Client: The target is UPF0102 protein CLV25_10525 from Rikenellaceae, or possibly one domain of it: MNELGAKGEELAILYLRTNGFKVLFTNWRYGHKEVDIIAEKNNVLHFVEVKARSQFYLDEPKLAVVRKKQNNIIIAADAFMQQRNDGREASFDIVSIVFYKNHHELEFIENAFEPNF

The starting minibinder is: QKYAKFSKEDALDIIEFLAELIERYKKDPESYYLVLETALESLKKNEGKFPEENEDYKAIVKLLSELYEEAEKERKKQ

Co-folded model of the target and the binder:
């Protein structure tokens, strides 16, 4: 993970904690799949993807790449919950951060994607 | 507004994490400033969602405000 991505994850964790989330795990791995942040709030499990970009690199990735990443997160989340026999509701969120020279913009998108069955 | 209560345990978790980030970025003023800005903006955005008399919440906001003001002064000296 590059320095921008690592800083983005730290800011996302800080954001979540200051918004009442309990952060359970960071960079949780299931084989080659990874969930950036696993948190809980109001008896809901949140599986959070952090997208951190500078203002100079705002190109959107292809849809197929986005969907593959999301599917990997969903697979990892299912494994996480099964390993713990956890029946709570799951939410798949995105924290999007864009870094500018003198500030940043952070957007939290709850239920940003859902499993396809 | 249906989020978890802001408890003393929550406040301690935030303070401990902030201390870790402050130590990590103490020689990187821009990242240090961004950490403080993120925390302060988020807590102020949620101000009305906690009881006004939540002393732990008030203490965190006050601490962050003081650190943010100090960091702003250092940036202006540059």
């Amino acid at each position: 993970m590059n320095e921008l991505g690592a800083k983005g994850e730290e800011l996302a964790i800080l954001y979540l904690r200051t918004n009442g989330f309990k952060v359970l795990f960071t960079n949780w791995r299931y084989g080659h799949k990874e969930v950036d942040i696993i948190a809980e709030k109001n008896n809901v499990l949140h599986f959070v993807e952090v997208k951190a970009r500078s203002q100079f690199y705002l190109d959107e990735p292809k849809l197929a790449v986005v969907r593959k990443k999301q599917n990997n997160i969903i697979i990892a989340a299912d494994a996480f919950m099964q390993q713990r026999n956890d029946g709570r509701e799951a939410s798949f969120d995105i924290v999007s951060i864009v870094f500018y020279k003198n500030h940043h913009e952070l957007e939290f998108i709850e239920n940003a994607f859902e499993p396809n069955f | 507004q249906k989020y978890a209560k802001f408890s003393k345990e929550d406040a301690l978790d935030i303070i401990e994490f902030l201390a870790e980030l402050i130590e990590r970025y103490k020689k990187d003023p821009e990242s240090y400033y961004l950490v403080l800005e993120t925390a302060l903006e988020s807590l102020k955005k949620n101000e009305g969602k906690f009881p006004e008399e939540n002393e732990d919440y008030k203490a965190i906001v006050k601490l962050l405000s003081e650190l943010y003001e100090e960091a702003e002064k250092e940036r202006k000296k540059q």

Consultant: Every structure and every effect on binding here is predicted by computation rather than measured.

Client: The binder's Leu21, in helix 1, rests against target Glu10, and its Leu43, in helix 2, against target Thr18. After L21Y/L43H, is it predicted to attach better?

Consultant: No, far less well, and no reliable pose emerges. The rings may not fit where the leucines sit, but neither can be singled out.

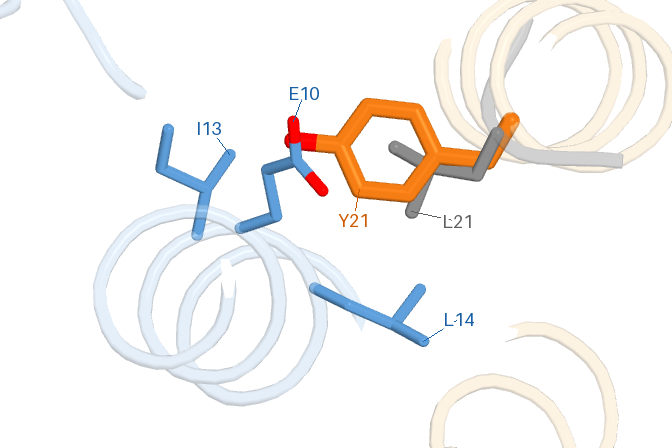
L21Y near target Glu10, Ile13 and Leu14, with the old side chain gray, the new one orange and target residues blue. In every panel, a dashed line is a polar contact in that particular model; the description keeps to bonds found in a majority of the models.

Client: Binder Phe17, in helix 1, lies against target Ile13, Leu14 and Arg17. Would F17Y make the binder better?

Consultant: Probably, yes, and this variant becomes the reference. Tyrosine keeps those contacts and hydrogen-bonds to the backbone of target Glu10, so its hydroxyl likely adds an anchor while the ring still covers nonpolar surface.

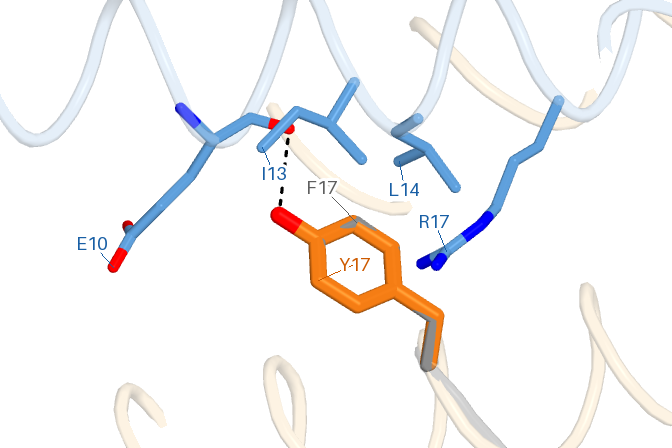
F17Y with target Glu10, Ile13, Leu14 and Arg17.

Client: Binder Asn46, in helix 2, hydrogen-bonds to target Asn19. Should N46L go into affinity maturation?

Consultant: No, it is predicted to undermine binding. Leucine only grazes target Thr18, and binder Ser42 also loses its bond to target Asn19. That exposed amide apparently needs polar partners.

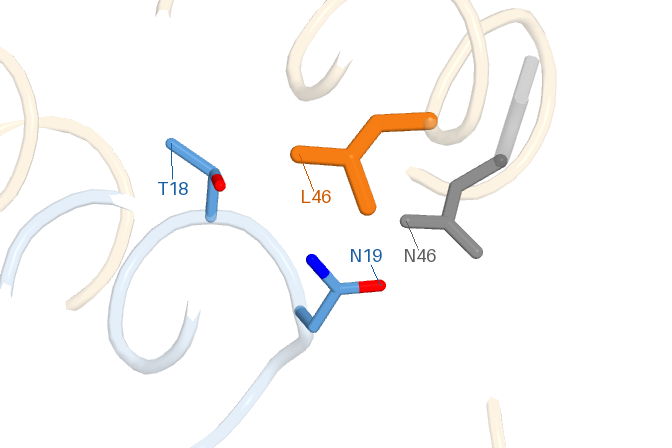
N46L with target Thr18 and Asn19.

Client: Binder Ile14, in helix 1, contacts target Arg17 and Thr18. Would I14F be a step backward?

Consultant: Yes, predicted binding worsens. The ring meets target Leu14 and Thr18 instead, while binder Ala39 leaves target Leu14 and binder Ser42 loses its bond to target Asn19. The bulk may nudge helix 2 aside.

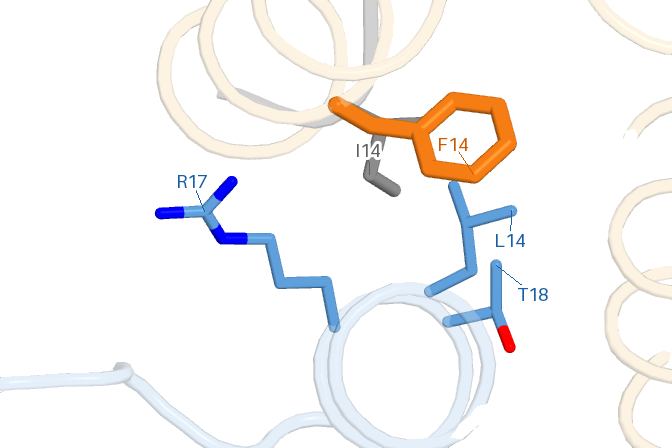
I14F with target Leu14, Arg17 and Thr18.

Client: Binder Asp10, in helix 1, has no lasting contact, while Ser31, in helix 2, hydrogen-bonds to target Lys7. Does D10N/S31T sacrifice predicted strength?

Consultant: No, predicted strength improves, giving a new reference. Threonine keeps the bond and also packs against target Lys7, perhaps through its extra methyl. The asparagine brushes target Gly20 and Phe21. Either could be responsible.

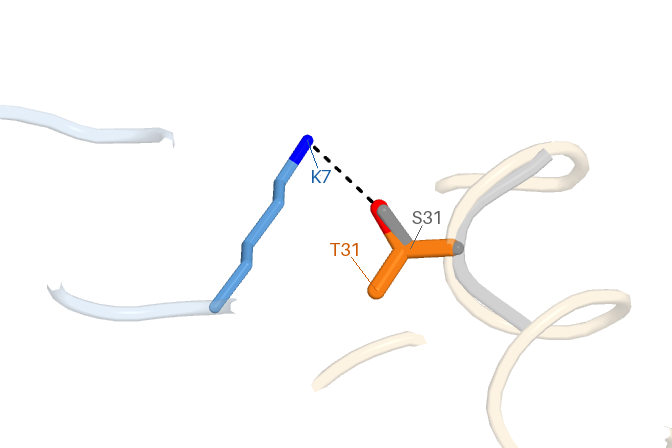
S31T with target Lys7.

Client: In this reference, binder Asn46 still bonds to target Asn19. Does the binder attach better after N46L?

Consultant: No, it is expected to attach less well. Binder positions 42 and 46 both lose their bonds to target Asn19, and leucine offers little in return.

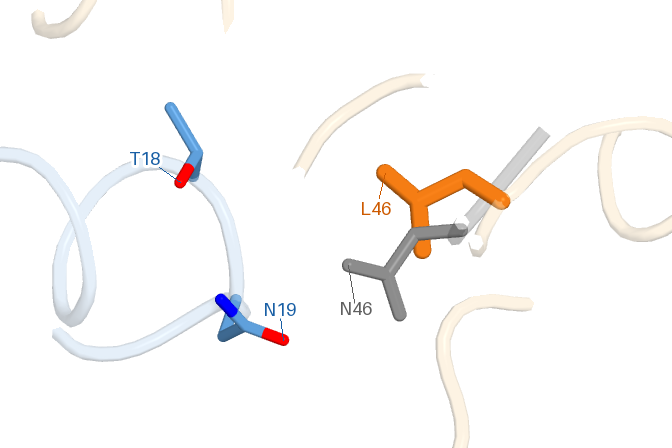
N46L beside target Thr18 and Asn19.

Client: Binder Leu34, in helix 2, touches target Phe99, His103 and His104. Would L34I improve the binder?

Consultant: Probably, yes, and it is carried forward. Isoleucine trades target His103 for Leu11 and keeps the other two. Branching nearer the backbone may suit this hydrophobic patch between the target's helix and strands.

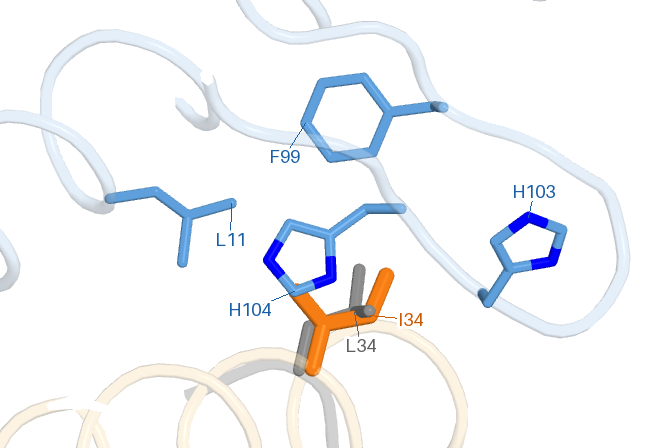
L34I with target Leu11, Phe99, His103 and His104.

Client: With Ile34 in place, should the binder give up Asn46's bond to target Asn19 by taking N46L?

Consultant: No, predicted binding suffers badly. Leucine hardly reaches target Thr18, and binder Phe6 and Asn10 slip off target Gly20. A new salt bridge from binder Asp13 to target Arg17 apparently cannot compensate.

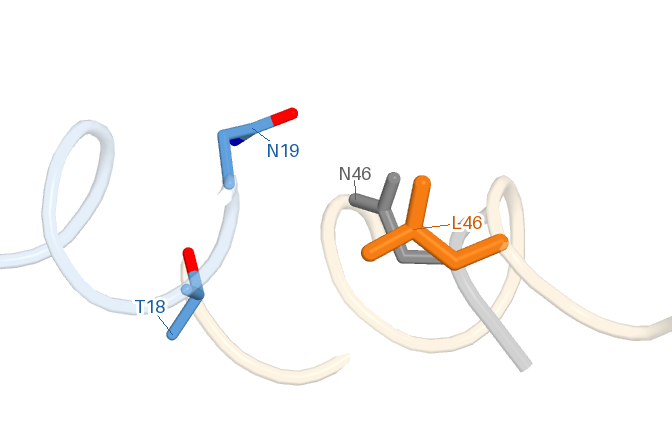
N46L near target Thr18 and Asn19.

Client: Binder Tyr25, in helix 1, packs against target Lys7 and Glu10 and hydrogen-bonds to the latter. Binder Thr31 bonds to that lysine. Would Y25E/T31S be a step backward?

Consultant: Yes, a large one in the predictions, with no dependable pose. Serine was tolerated earlier, so suspicion falls on the glutamate, which removes a ring and puts like charge near target Glu10. This variant cannot separate them, though.

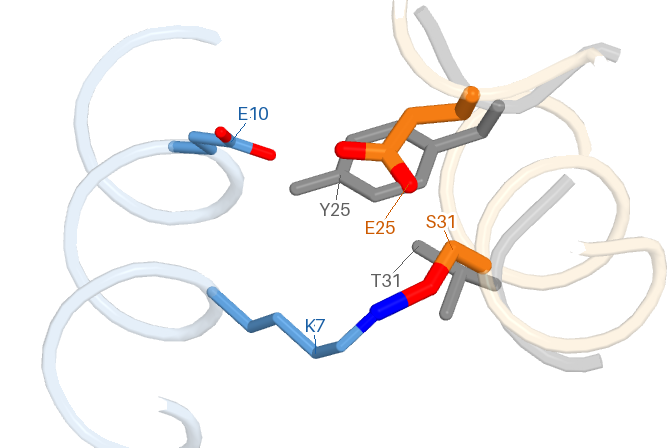
Y25E/T31S with target Lys7 and Glu10.

Client: In binder helix 2, Tyr33 makes no steady target contact, and Val35 just brushes target Leu11 and Leu14. Does Y33L/V35I cost predicted strength?

Consultant: No, predicted strength rises, and the pair joins the reference. Leu33 stays clear of the target, Ile35 touches it just as lightly, and some hydrogen bonds elsewhere disappear. The contacts don't explain the gain.

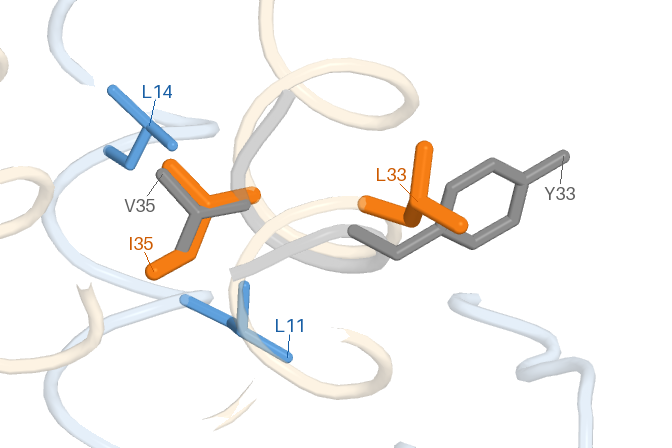
Y33L/V35I with target Leu11 and Leu14.

Client: Binder Tyr25 lies against target Glu10 and hydrogen-bonds to it. Is attachment predicted to improve after Y25W?

Consultant: No, it is predicted to be much poorer. Tryptophan keeps the bond and also reaches target Glu3 and Lys7, but binder Thr31 loses its bond to that lysine, and binder Asp28 ends up near target Glu3. Crowding and charge repulsion may outweigh the added contact.

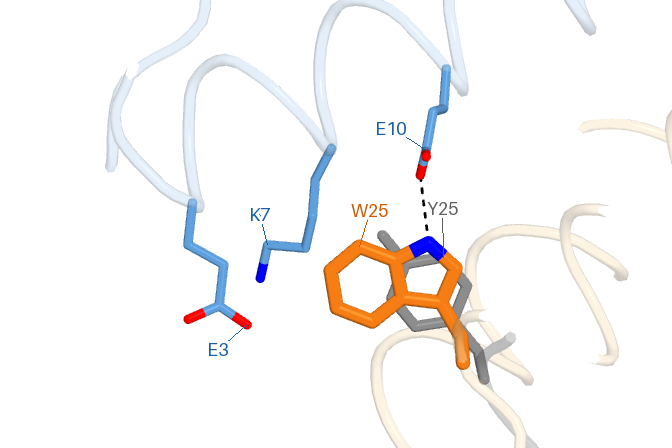
Y25W with target Glu3, Lys7 and Glu10.

Client: Binder Asp13, in helix 1, skims target Arg17, and binder Asn46 bonds to target Asn19. Would D13N/N46L make a better binder?

Consultant: Probably not; it looks far worse. Asn13 still only skims the arginine, and the bond to target Asn19 is gone. N46L's earlier results suggest it could account for this alone.

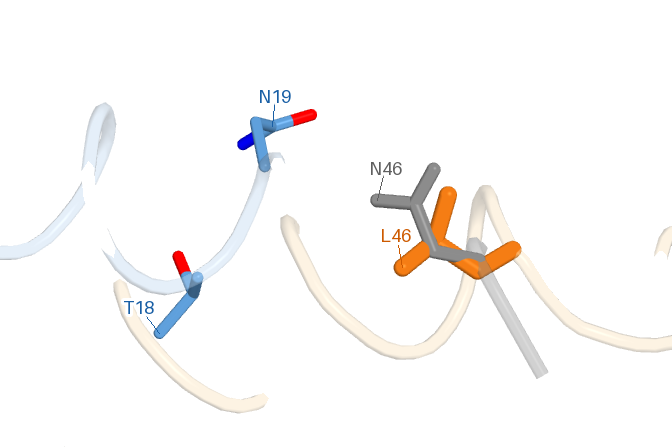
The N46L site with target Thr18 and Asn19.

Client: Binder Ile14 sits against target Arg17 and Thr18, while Glu55, in helix 3, has no stable contact. Should I14G/E55D go into affinity maturation?

Consultant: No, it is predicted to weaken binding severely. Glycine scarcely touches the target and Asp55 stays away. Binder Tyr17 loses its backbone bond, and Ala39 and Leu43 lose their target contacts. A cavity at position 14 is a plausible cause, though both mutations are present.

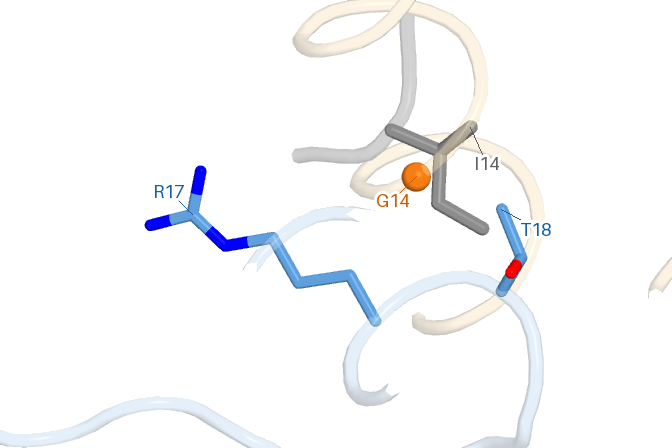
I14G with target Arg17 and Thr18.

Client: Binder Glu9, in helix 1, forms a salt bridge with target Lys22, and Lys76, in helix 3, has no regular partner on the target. Is E9Q/K76A a step backward?

Consultant: Yes, modelled binding worsens. Neither new residue holds a target contact. Losing the charge pair is the likeliest reason, but K76A may contribute.

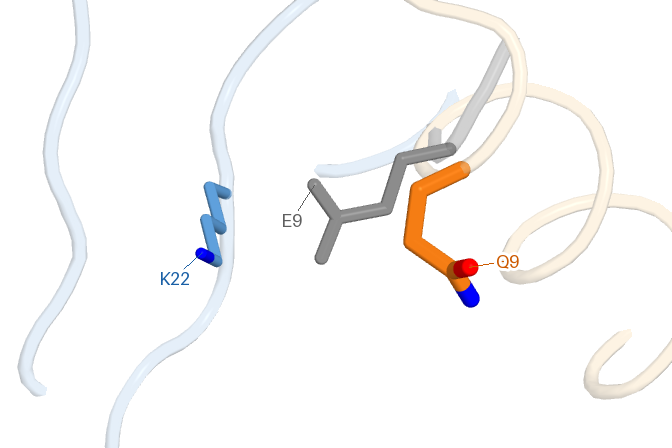
E9Q with target Lys22.

Client: Does N46L alone, replacing the binder's partner for target Asn19, sacrifice predicted strength in the current reference?

Consultant: Yes, the predicted loss is large. Binder Arg24 gains packing against target Glu10, but leucine again makes only glancing contact with target Thr18. The missing hydrogen bond remains the common thread.

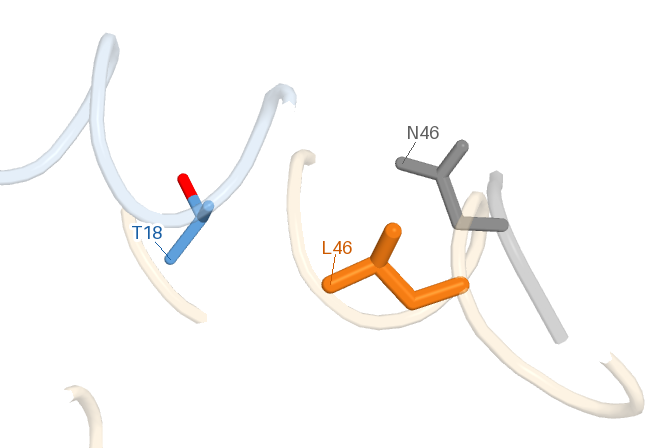
N46L with target Thr18, the old binder superposed on the new pose.

Client: I14G by itself removes the binder side chain contacting target Arg17 and Thr18. Is the binder predicted to attach better?

Consultant: No, far less well. The same losses at binder Tyr17, Ala39 and Leu43 recur, so glycine suffices without E55D. It probably leaves a gap and loosens the helix. Since phenylalanine also does poorly, the site seems to favor an intermediate size.

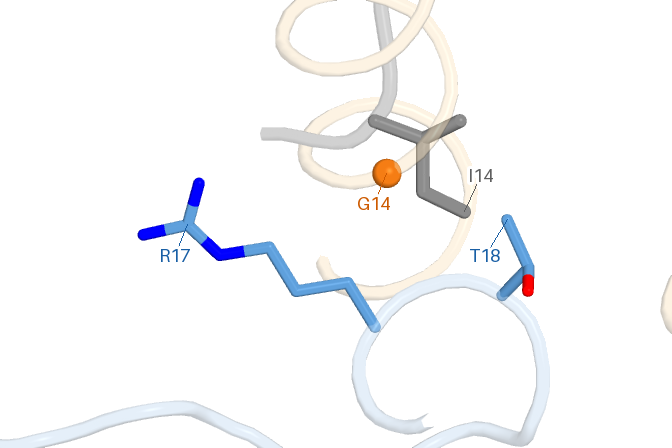
I14G beside target Arg17 and Thr18.

Client: Binder Leu43 contacts target Thr18, and binder Asn46 bonds to target Asn19. Would L43F/N46L improve things?

Consultant: Probably not; it looks much worse. Both new side chains merely graze target Thr18, the bonds to target Asn19 vanish, and binder Leu18 and Ala39 leave target Leu14. The ring may be too bulky, but N46L obscures its share.

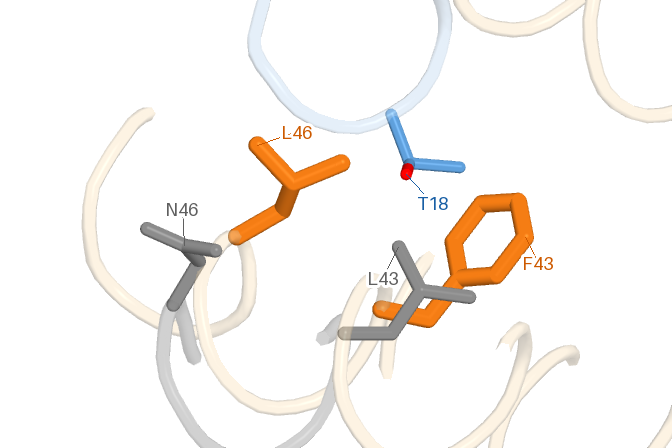
L43F/N46L with target Thr18, the old binder superposed on the new pose.

Client: Binder Leu21 packs against target Glu10 and Leu14, and Glu30, in helix 2, lightly touches target Lys101 and Asn102. Should L21T/E30Q go into affinity maturation?

Consultant: No, predicted binding drops sharply, with no trustworthy pose. Threonine may be too short and polar to replace leucine, although E30Q also removes a charge near the target's lysine.

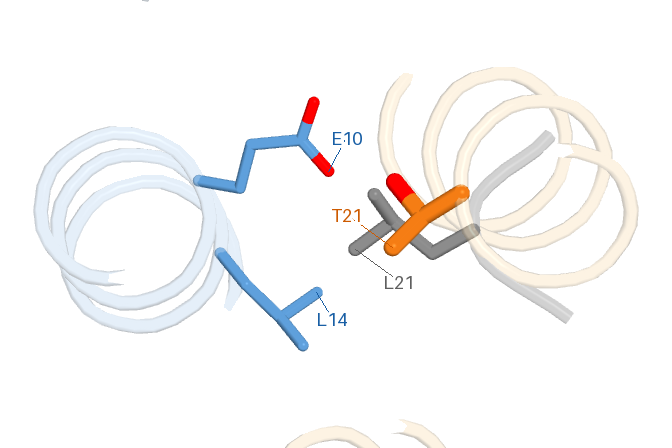
L21T with target Glu10 and Leu14.

Client: Binder Lys5, in a loop, brushes target Gly20 and Asn42, and binder Leu21 lies against target Glu10 and Leu14. Would K5E/L21F be a step backward?

Consultant: Yes, a large predicted one, again without a credible pose. Tyrosine, threonine and phenylalanine at position 21 all accompany this result, suggesting a close fit for leucine, though each comes with a second mutation.

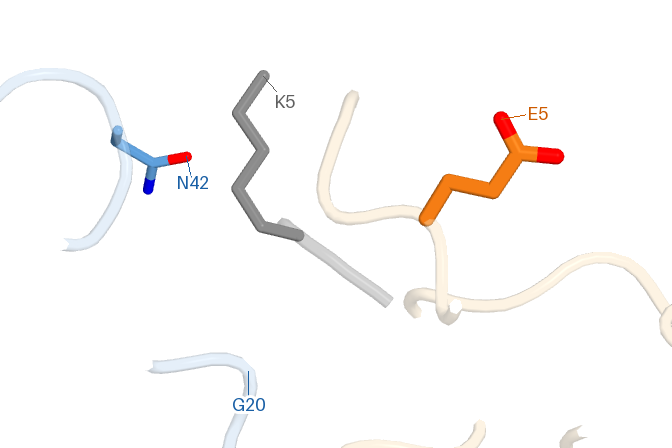
K5E with target Gly20 and Asn42, the variant superposed on the earlier design's pose.

Client: Which design comes out best?

Consultant: The one carrying D10N/F17Y/S31T/Y33L/L34I/V35I. It is predicted to bind far better than the start, with a confidently modelled interface: QKYAKFSKENALDIIEYLAELIERYKKDPETYLIILETALESLKKNEGKFPEENEDYKAIVKLLSELYEEAEKERKKQ

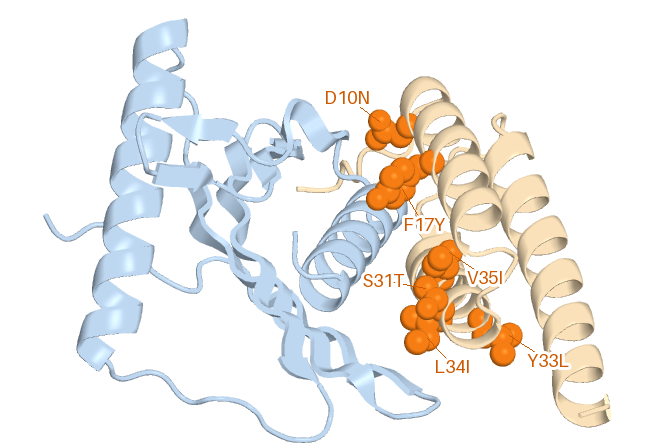
The final complex, with the target pale blue, the binder pale orange and side chains differing from the start as orange spheres.

Client: What does this target want from a binder?

Consultant: The predictions favor snug nonpolar cover over the target helix bearing Leu11, Leu14 and Thr18. Medium aliphatic side chains at binder positions 14, 18, 21, 34 and 43 supply it, helped by Thr38 and Ala39. Tyrosine at 17 adds a backbone hydrogen bond.

Around that core, they favor matched polar partners: binder Tyr25 and Arg24 for target Glu10, Thr31 for target Lys7, Thr38 for target His104, Ser42 and Asn46 for target Asn19, and probably Glu9 for target Lys22.

They argue against leucine at binder position 46, glycine or phenylalanine at 14, and tryptophan at 25. Less certainly, since the evidence comes from paired mutations, they disfavor replacing Leu21, putting a ring at 43 or placing an acid at 25.